Q: A lone tryptophan marks a strand of the site on this target, a bacteriophage protein. How are edits to its nanobody binder assessed?

Target: MSCDKKRLAFVYLFEYKYMQSDEKPLFWVGSSKKDLCALPAEVRQFFGHALDVAQRGSHHQAAKVLRSFGGAGVLEIVEDDAAGTYRAVYTVRYREAVFVLHCFQKKSKCGIATPSEEMDIVRSRLKVVEILAKELRSGKTYH

Starting nanobody: DVQLVESGGGLVQPGGSLRLSCAASESIPIGDYSAWYRQGPGEQRELVAVILSSGIAAYADSVKGRFTISRDNAKNMVYLLMSNLRPEDTAVYYCNRDGERPWGQGTQVTVSS

A: Structures and binding outcomes alike come from computed models of the complex, not measurements. Each round edits the template, the best binder so far.

Q: Is it correct that I56->Y in CDR2 with D98->Y in CDR3 outperforms the template?

A: No, it is predicted to do far worse. Binder I56 only grazes target E135, while D98 rests on target G30 and has a backbone hydrogen bond to R125. The variant has no reliable pose, and neither edit can be singled out.

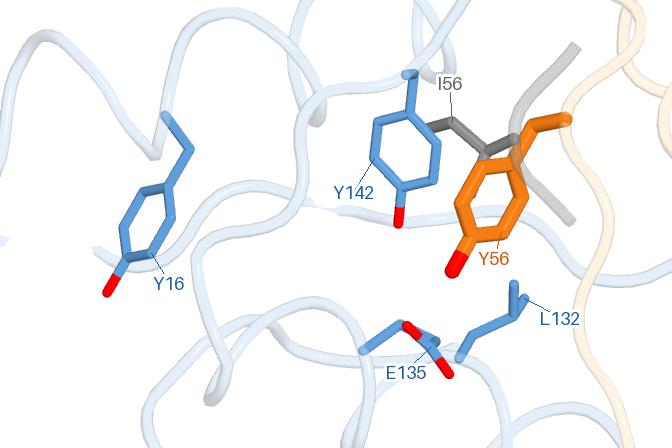
I56->Y near target Y16, L132, E135 and Y142, with the old side chain gray, the new orange and target residues blue. The close-ups each come from a single predicted structure, whose polar contacts are dashed; the text goes by what most predictions agree on, which may be fewer bonds.

Q: Does D98->P bind more tightly?

A: No, predicted binding is weaker, with no dependable pose. Proline restricts the backbone, which may disturb the contacts with target G30 and R125.

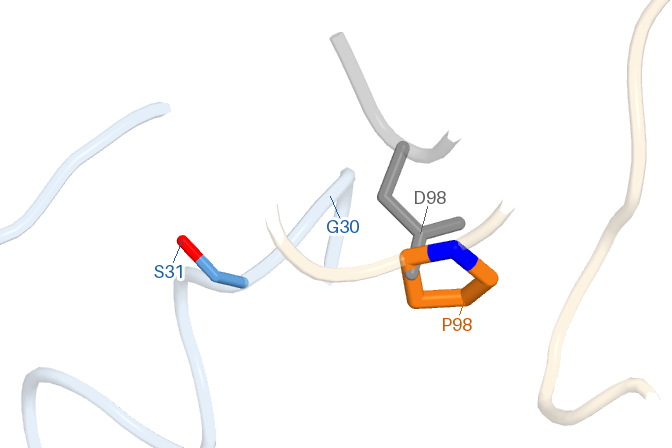
D98->P beside target G30 and S31.

Q: Which way does affinity move with Y33->N in CDR1 and A58->V in CDR2?

A: Sharply downward, in the prediction. Binder Y33 covers target V29, G30 and V128, and A58 meets the target helix at I131, L132 and E135. Asparagine may offer too little surface, or valine may crowd the helix; no clear pose emerges to decide.

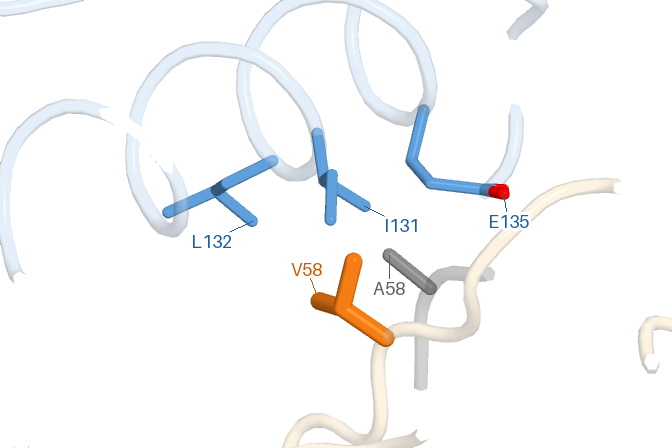
A58->V beside target I131, L132 and E135.

Q: Does A58->G weaken the interaction?

A: No, modelled binding is essentially unaffected. The pose shifts and glycine merely brushes target I131 and E135, so alanine's methyl seems to contribute little. The template stays.

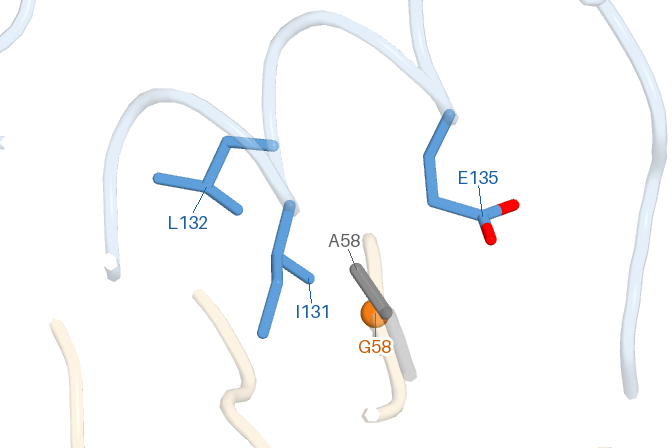
A58->G beside target I131, L132 and E135.

Q: Does V50->Y in CDR2 with E100->Y in CDR3 outperform the template?

A: No, it is predicted to fall far behind, without a settled pose. Binder V50 lies against target I131 and L132, while E100 skims target S31. A ring may not fit at 50, though the edits are not separated.

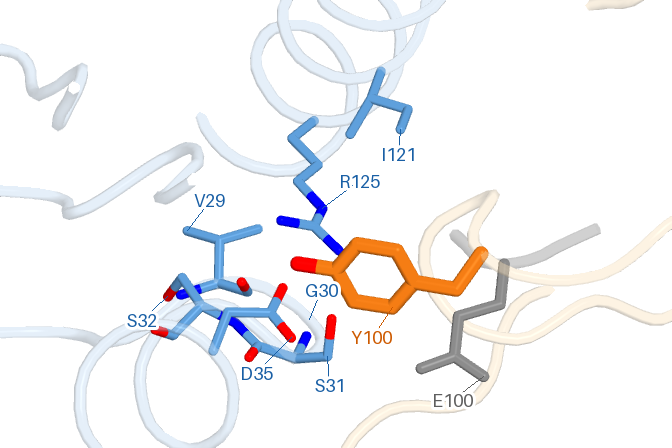
E100->Y laid onto the earlier pose, near target S31, D35 and R125.

Q: Does D98->E bind more tightly?

A: No, computed binding is weaker. Glutamate keeps target G30, but the backbone hydrogen bond moves from target R125 to S31. In the shifted pose, binder L52 and I56 reach target F27 and L136, respectively. With charge preserved, the extra length is the likely problem.

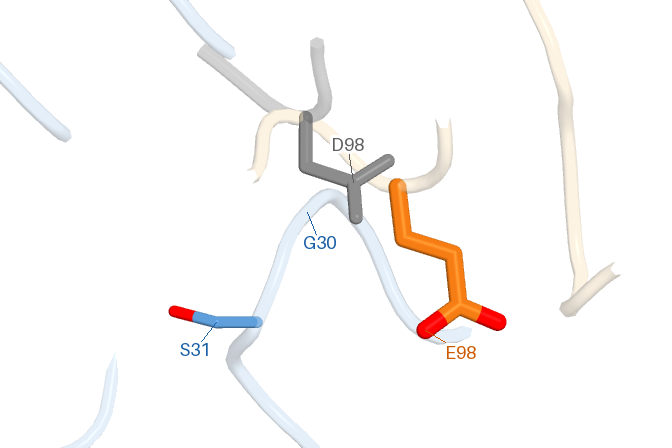
D98->E beside target G30 and S31.

Q: Where does affinity go with V50->M and D98->N?

A: Downward, by prediction. One edit lengthens a side chain against target I131 and L132, and the other removes a charge near target R125. The pose is too uncertain to assign blame.

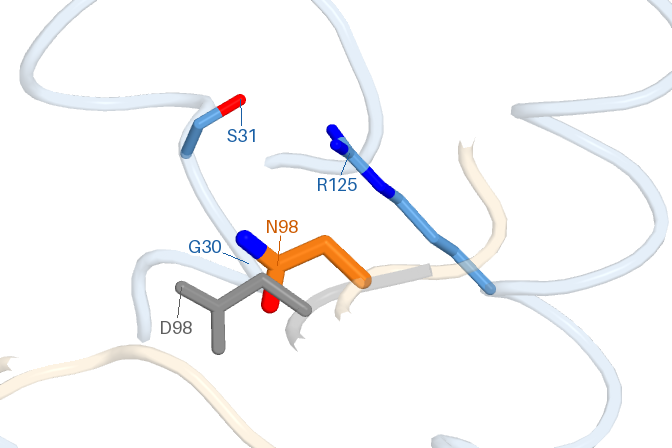
D98->N beside target G30, S31 and R125.

Q: Do D98->T and E100->P weaken the interaction?

A: Yes, the modelled interaction weakens and its geometry is uncertain. CDR3 loses two acidic side chains and probably stiffens near target G30, S31 and R125; either effect could matter.

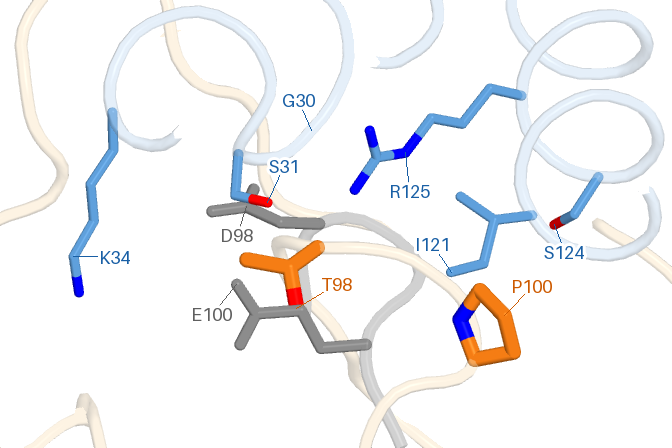
D98->T and E100->P near target G30, S31 and R125.

Q: Does V50->S outperform the template?

A: No, it is predicted to do far worse, with no convincing pose. Small, polar serine probably cannot replace valine's hydrophobic contact with target I131 and L132.

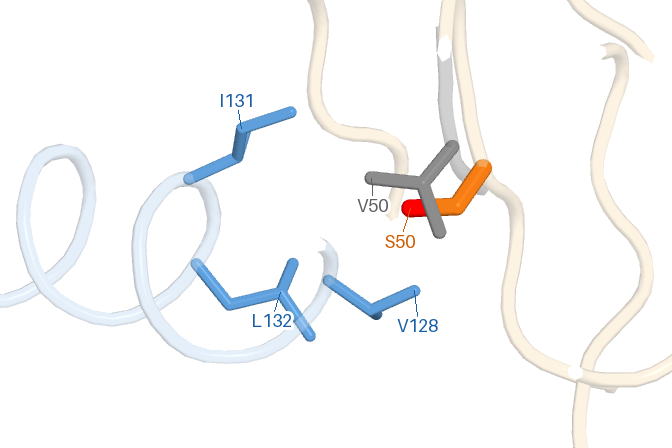
V50->S beside target V128, I131 and L132.

Q: Does Y33->M bind more tightly?

A: No, expected binding is essentially unchanged, so the template stays. As the pose shifts, methionine keeps target V29 and V128 and trades G30 for L132, while binder L52 reaches target F27. A flexible hydrophobic chain can apparently stand in for the ring.

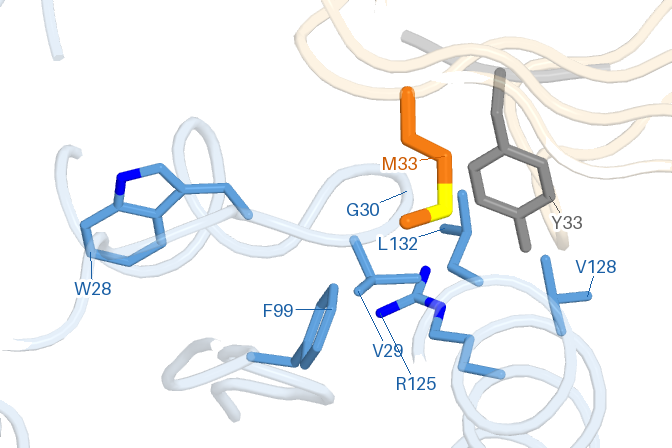
Y33->M near target W28, V29, G30, V128 and L132.

Q: Which way does affinity move with I56->D and D98->F?

A: Steeply downward, as modelled, and the binder finds no trustworthy placement. Aspartate at 56 might repel nearby target E135, while a bulky ring at 98 might disrupt the fit against target G30 and R125. Their shares of the loss are unknown.

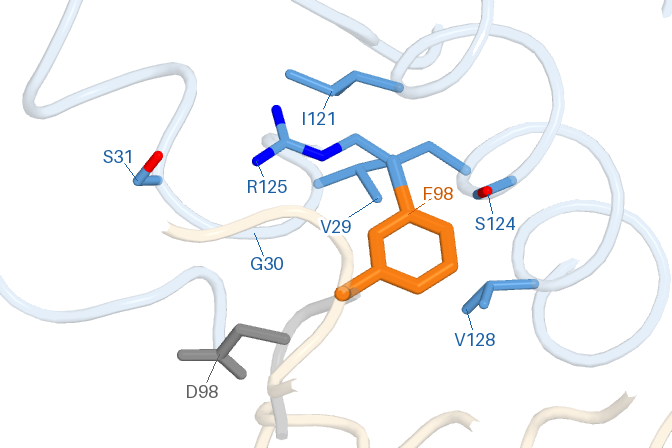
D98->F near target G30, S31 and R125.

Q: Does L52->F in CDR2 weaken the interaction?

A: No, the predicted interaction tightens greatly. Leucine touches only target L132, whereas phenylalanine spans F27, V128 and L132, probably covering this hydrophobic patch more fully. The pose shifts, bringing binder D32 onto target G30 and binder V50 off target L132. This becomes the template.

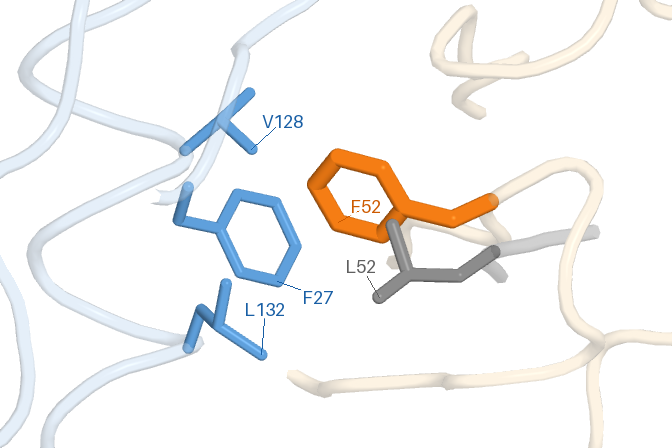
L52->F beside target F27, V128 and L132.

Q: Is it correct that Y33->I outperforms this template?

A: No, it is expected to do far worse. Tyrosine here lies across target V29, G30, R125 and V128, and isoleucine yields no reliable pose. Since methionine is tolerated on the earlier template, the position seems to need a reach that short, branched isoleucine lacks.

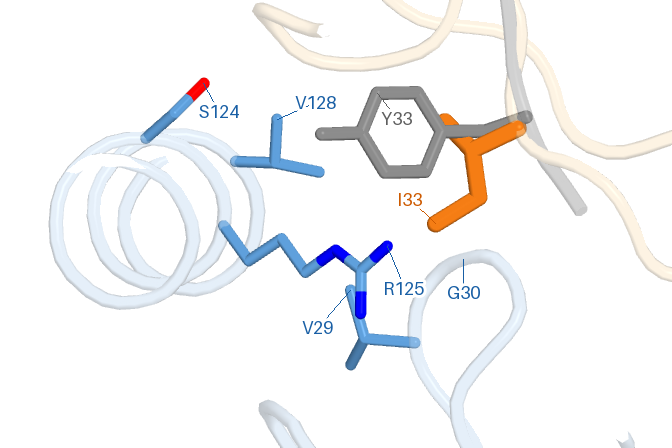
Y33->I laid onto the earlier pose, near target V29, G30, R125 and V128.

Q: Does the variant with I56->R and A58->H bind more tightly?

A: Yes, predicted binding is tighter, and both edits enter the template. Where isoleucine only grazes target L132, arginine reaches the target's tail, lying against T141 and H143 and hydrogen bonding to the T141 backbone. Histidine keeps alanine's contacts with target I131 and E135 and adds L132. Elsewhere, binder Y37 gains a hydrogen bond to the backbone of target S124, and binder R101 a salt bridge with target E117. Binder F52 leaves target F27, and binder K64 loses its salt bridge with target E135. This round alone cannot divide the credit between the edits.

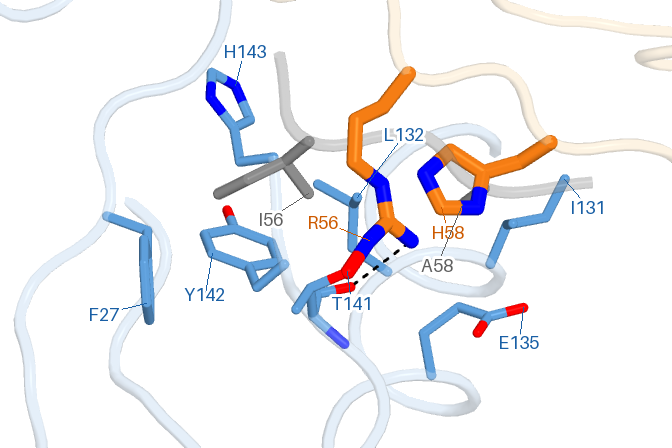
I56->R and A58->H near target I131, L132, E135, T141 and H143.

Q: Where does affinity go with D98->N on its own?

A: Downward, in the model, although asparagine keeps both the contact with target G30 and the backbone hydrogen bond to R125. Binder E100 gains target I121, but binder D32 loses its hold on target G30, and binder F52 slips off target V128. The contacts at 98 do not explain the loss; a negative charge near target R125 may help seat the loops.

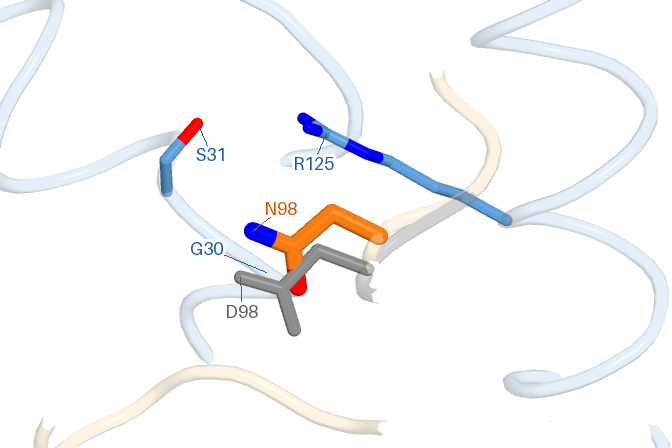
D98->N beside target G30, S31 and R125.

Q: Does F52->L weaken the interaction?

A: Yes, the computed interaction weakens greatly. Phenylalanine covers target V128, L132 and H143, while leucine meets L132 and E135. Binder R56 leaves target H143 and forms a salt bridge with target E135, but also comes against the like-charged target K140. Binder D32 and L47 lose their packing against target G30 and I131, respectively. The ring appears to support the interface well beyond its own contacts.

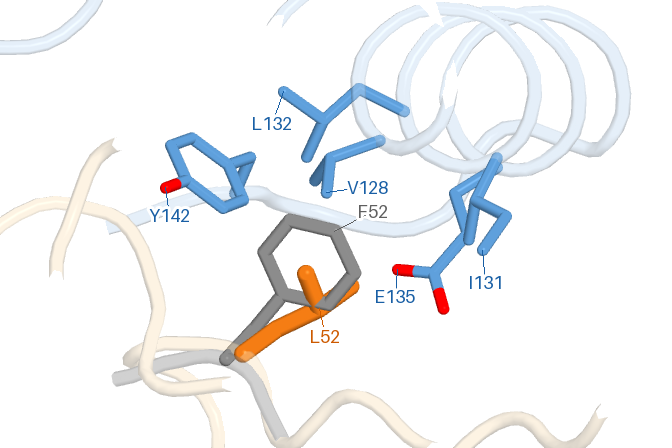
F52->L with the old binder laid onto the new pose, near target V128, L132 and E135.

Q: Does S34->T in CDR1 with H58->A outperform the template?

A: No, predicted performance is on par, and the template stays. Neither serine nor threonine at 34 makes lasting contact with the target. Alanine at 58 keeps target I131 and E135 but loses L132, while binder K64 regains its salt bridge with target E135. Histidine thus looks dispensable, hinting that R56 matters more in the earlier pair, though the edit at 34 leaves some doubt.

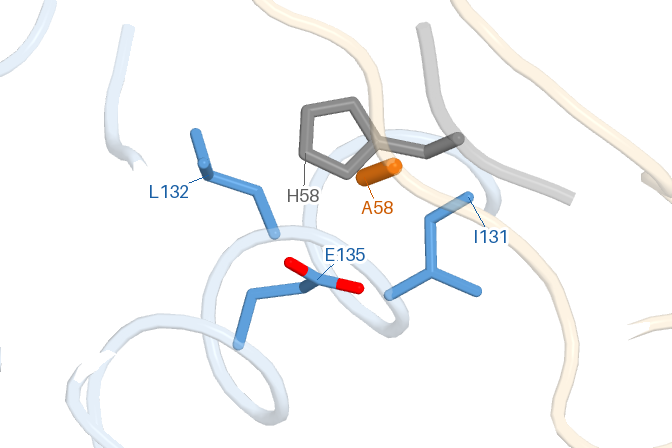
H58->A beside target I131, L132 and E135.

Q: Does V50->L bind more tightly?

A: No, modelled binding is far weaker, with no settled pose. Valine now sits against target V128. Leucine is also hydrophobic, but it is longer and branches differently, so the space here probably demands a particular shape.

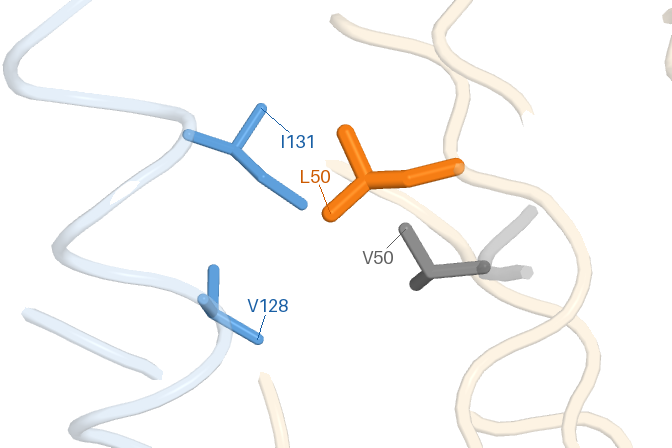
V50->L beside target V128 and I131.

Q: Which design is best overall?

A: The one carrying L52->F, I56->R and A58->H. It is predicted to bind far better than the starting nanobody, with moderate confidence in the modelled interface.

Final nanobody: DVQLVESGGGLVQPGGSLRLSCAASESIPIGDYSAWYRQGPGEQRELVAVIFSSGRAHYADSVKGRFTISRDNAKNMVYLLMSNLRPEDTAVYYCNRDGERPWGQGTQVTVSS

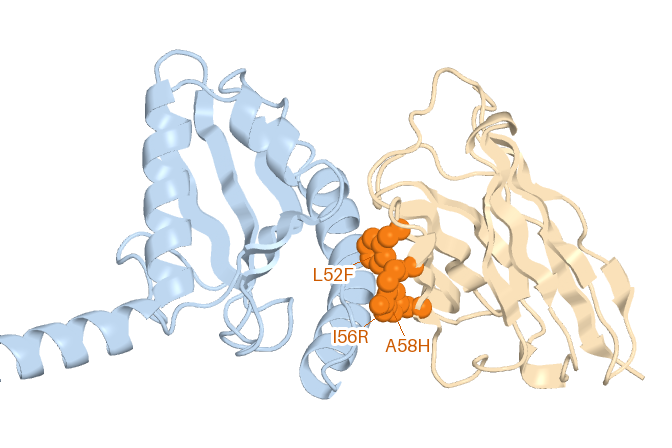
The whole final complex, with the target pale blue, the binder pale orange and the side chains that differ from the start as orange spheres.

Q: What does this target want from a binder?

A: The predictions favor hydrophobic cover for the target helix at V128, I131 and L132. On the binder, that means an aromatic ring at 52, compact valine at 50 and a far-reaching side chain such as tyrosine at 33, with framework L47 alongside. They also favor short, acidic aspartate at 98, beside target G30 and R125.

Around that core, the modelled contacts are more polar. Binder R56 reaches the target's tail, as do binder D32 and S54, and binder D61, E100 and R101 form salt bridges with target K134, R125 and E117, respectively, though none of these is tested in isolation. Position 58 is more forgiving, with glycine, alanine and histidine each tolerated where tried.

The predictions argue against going back to leucine at 52, putting isoleucine at 33, making 50 larger or polar, or replacing D98, even with close relatives such as glutamate and asparagine.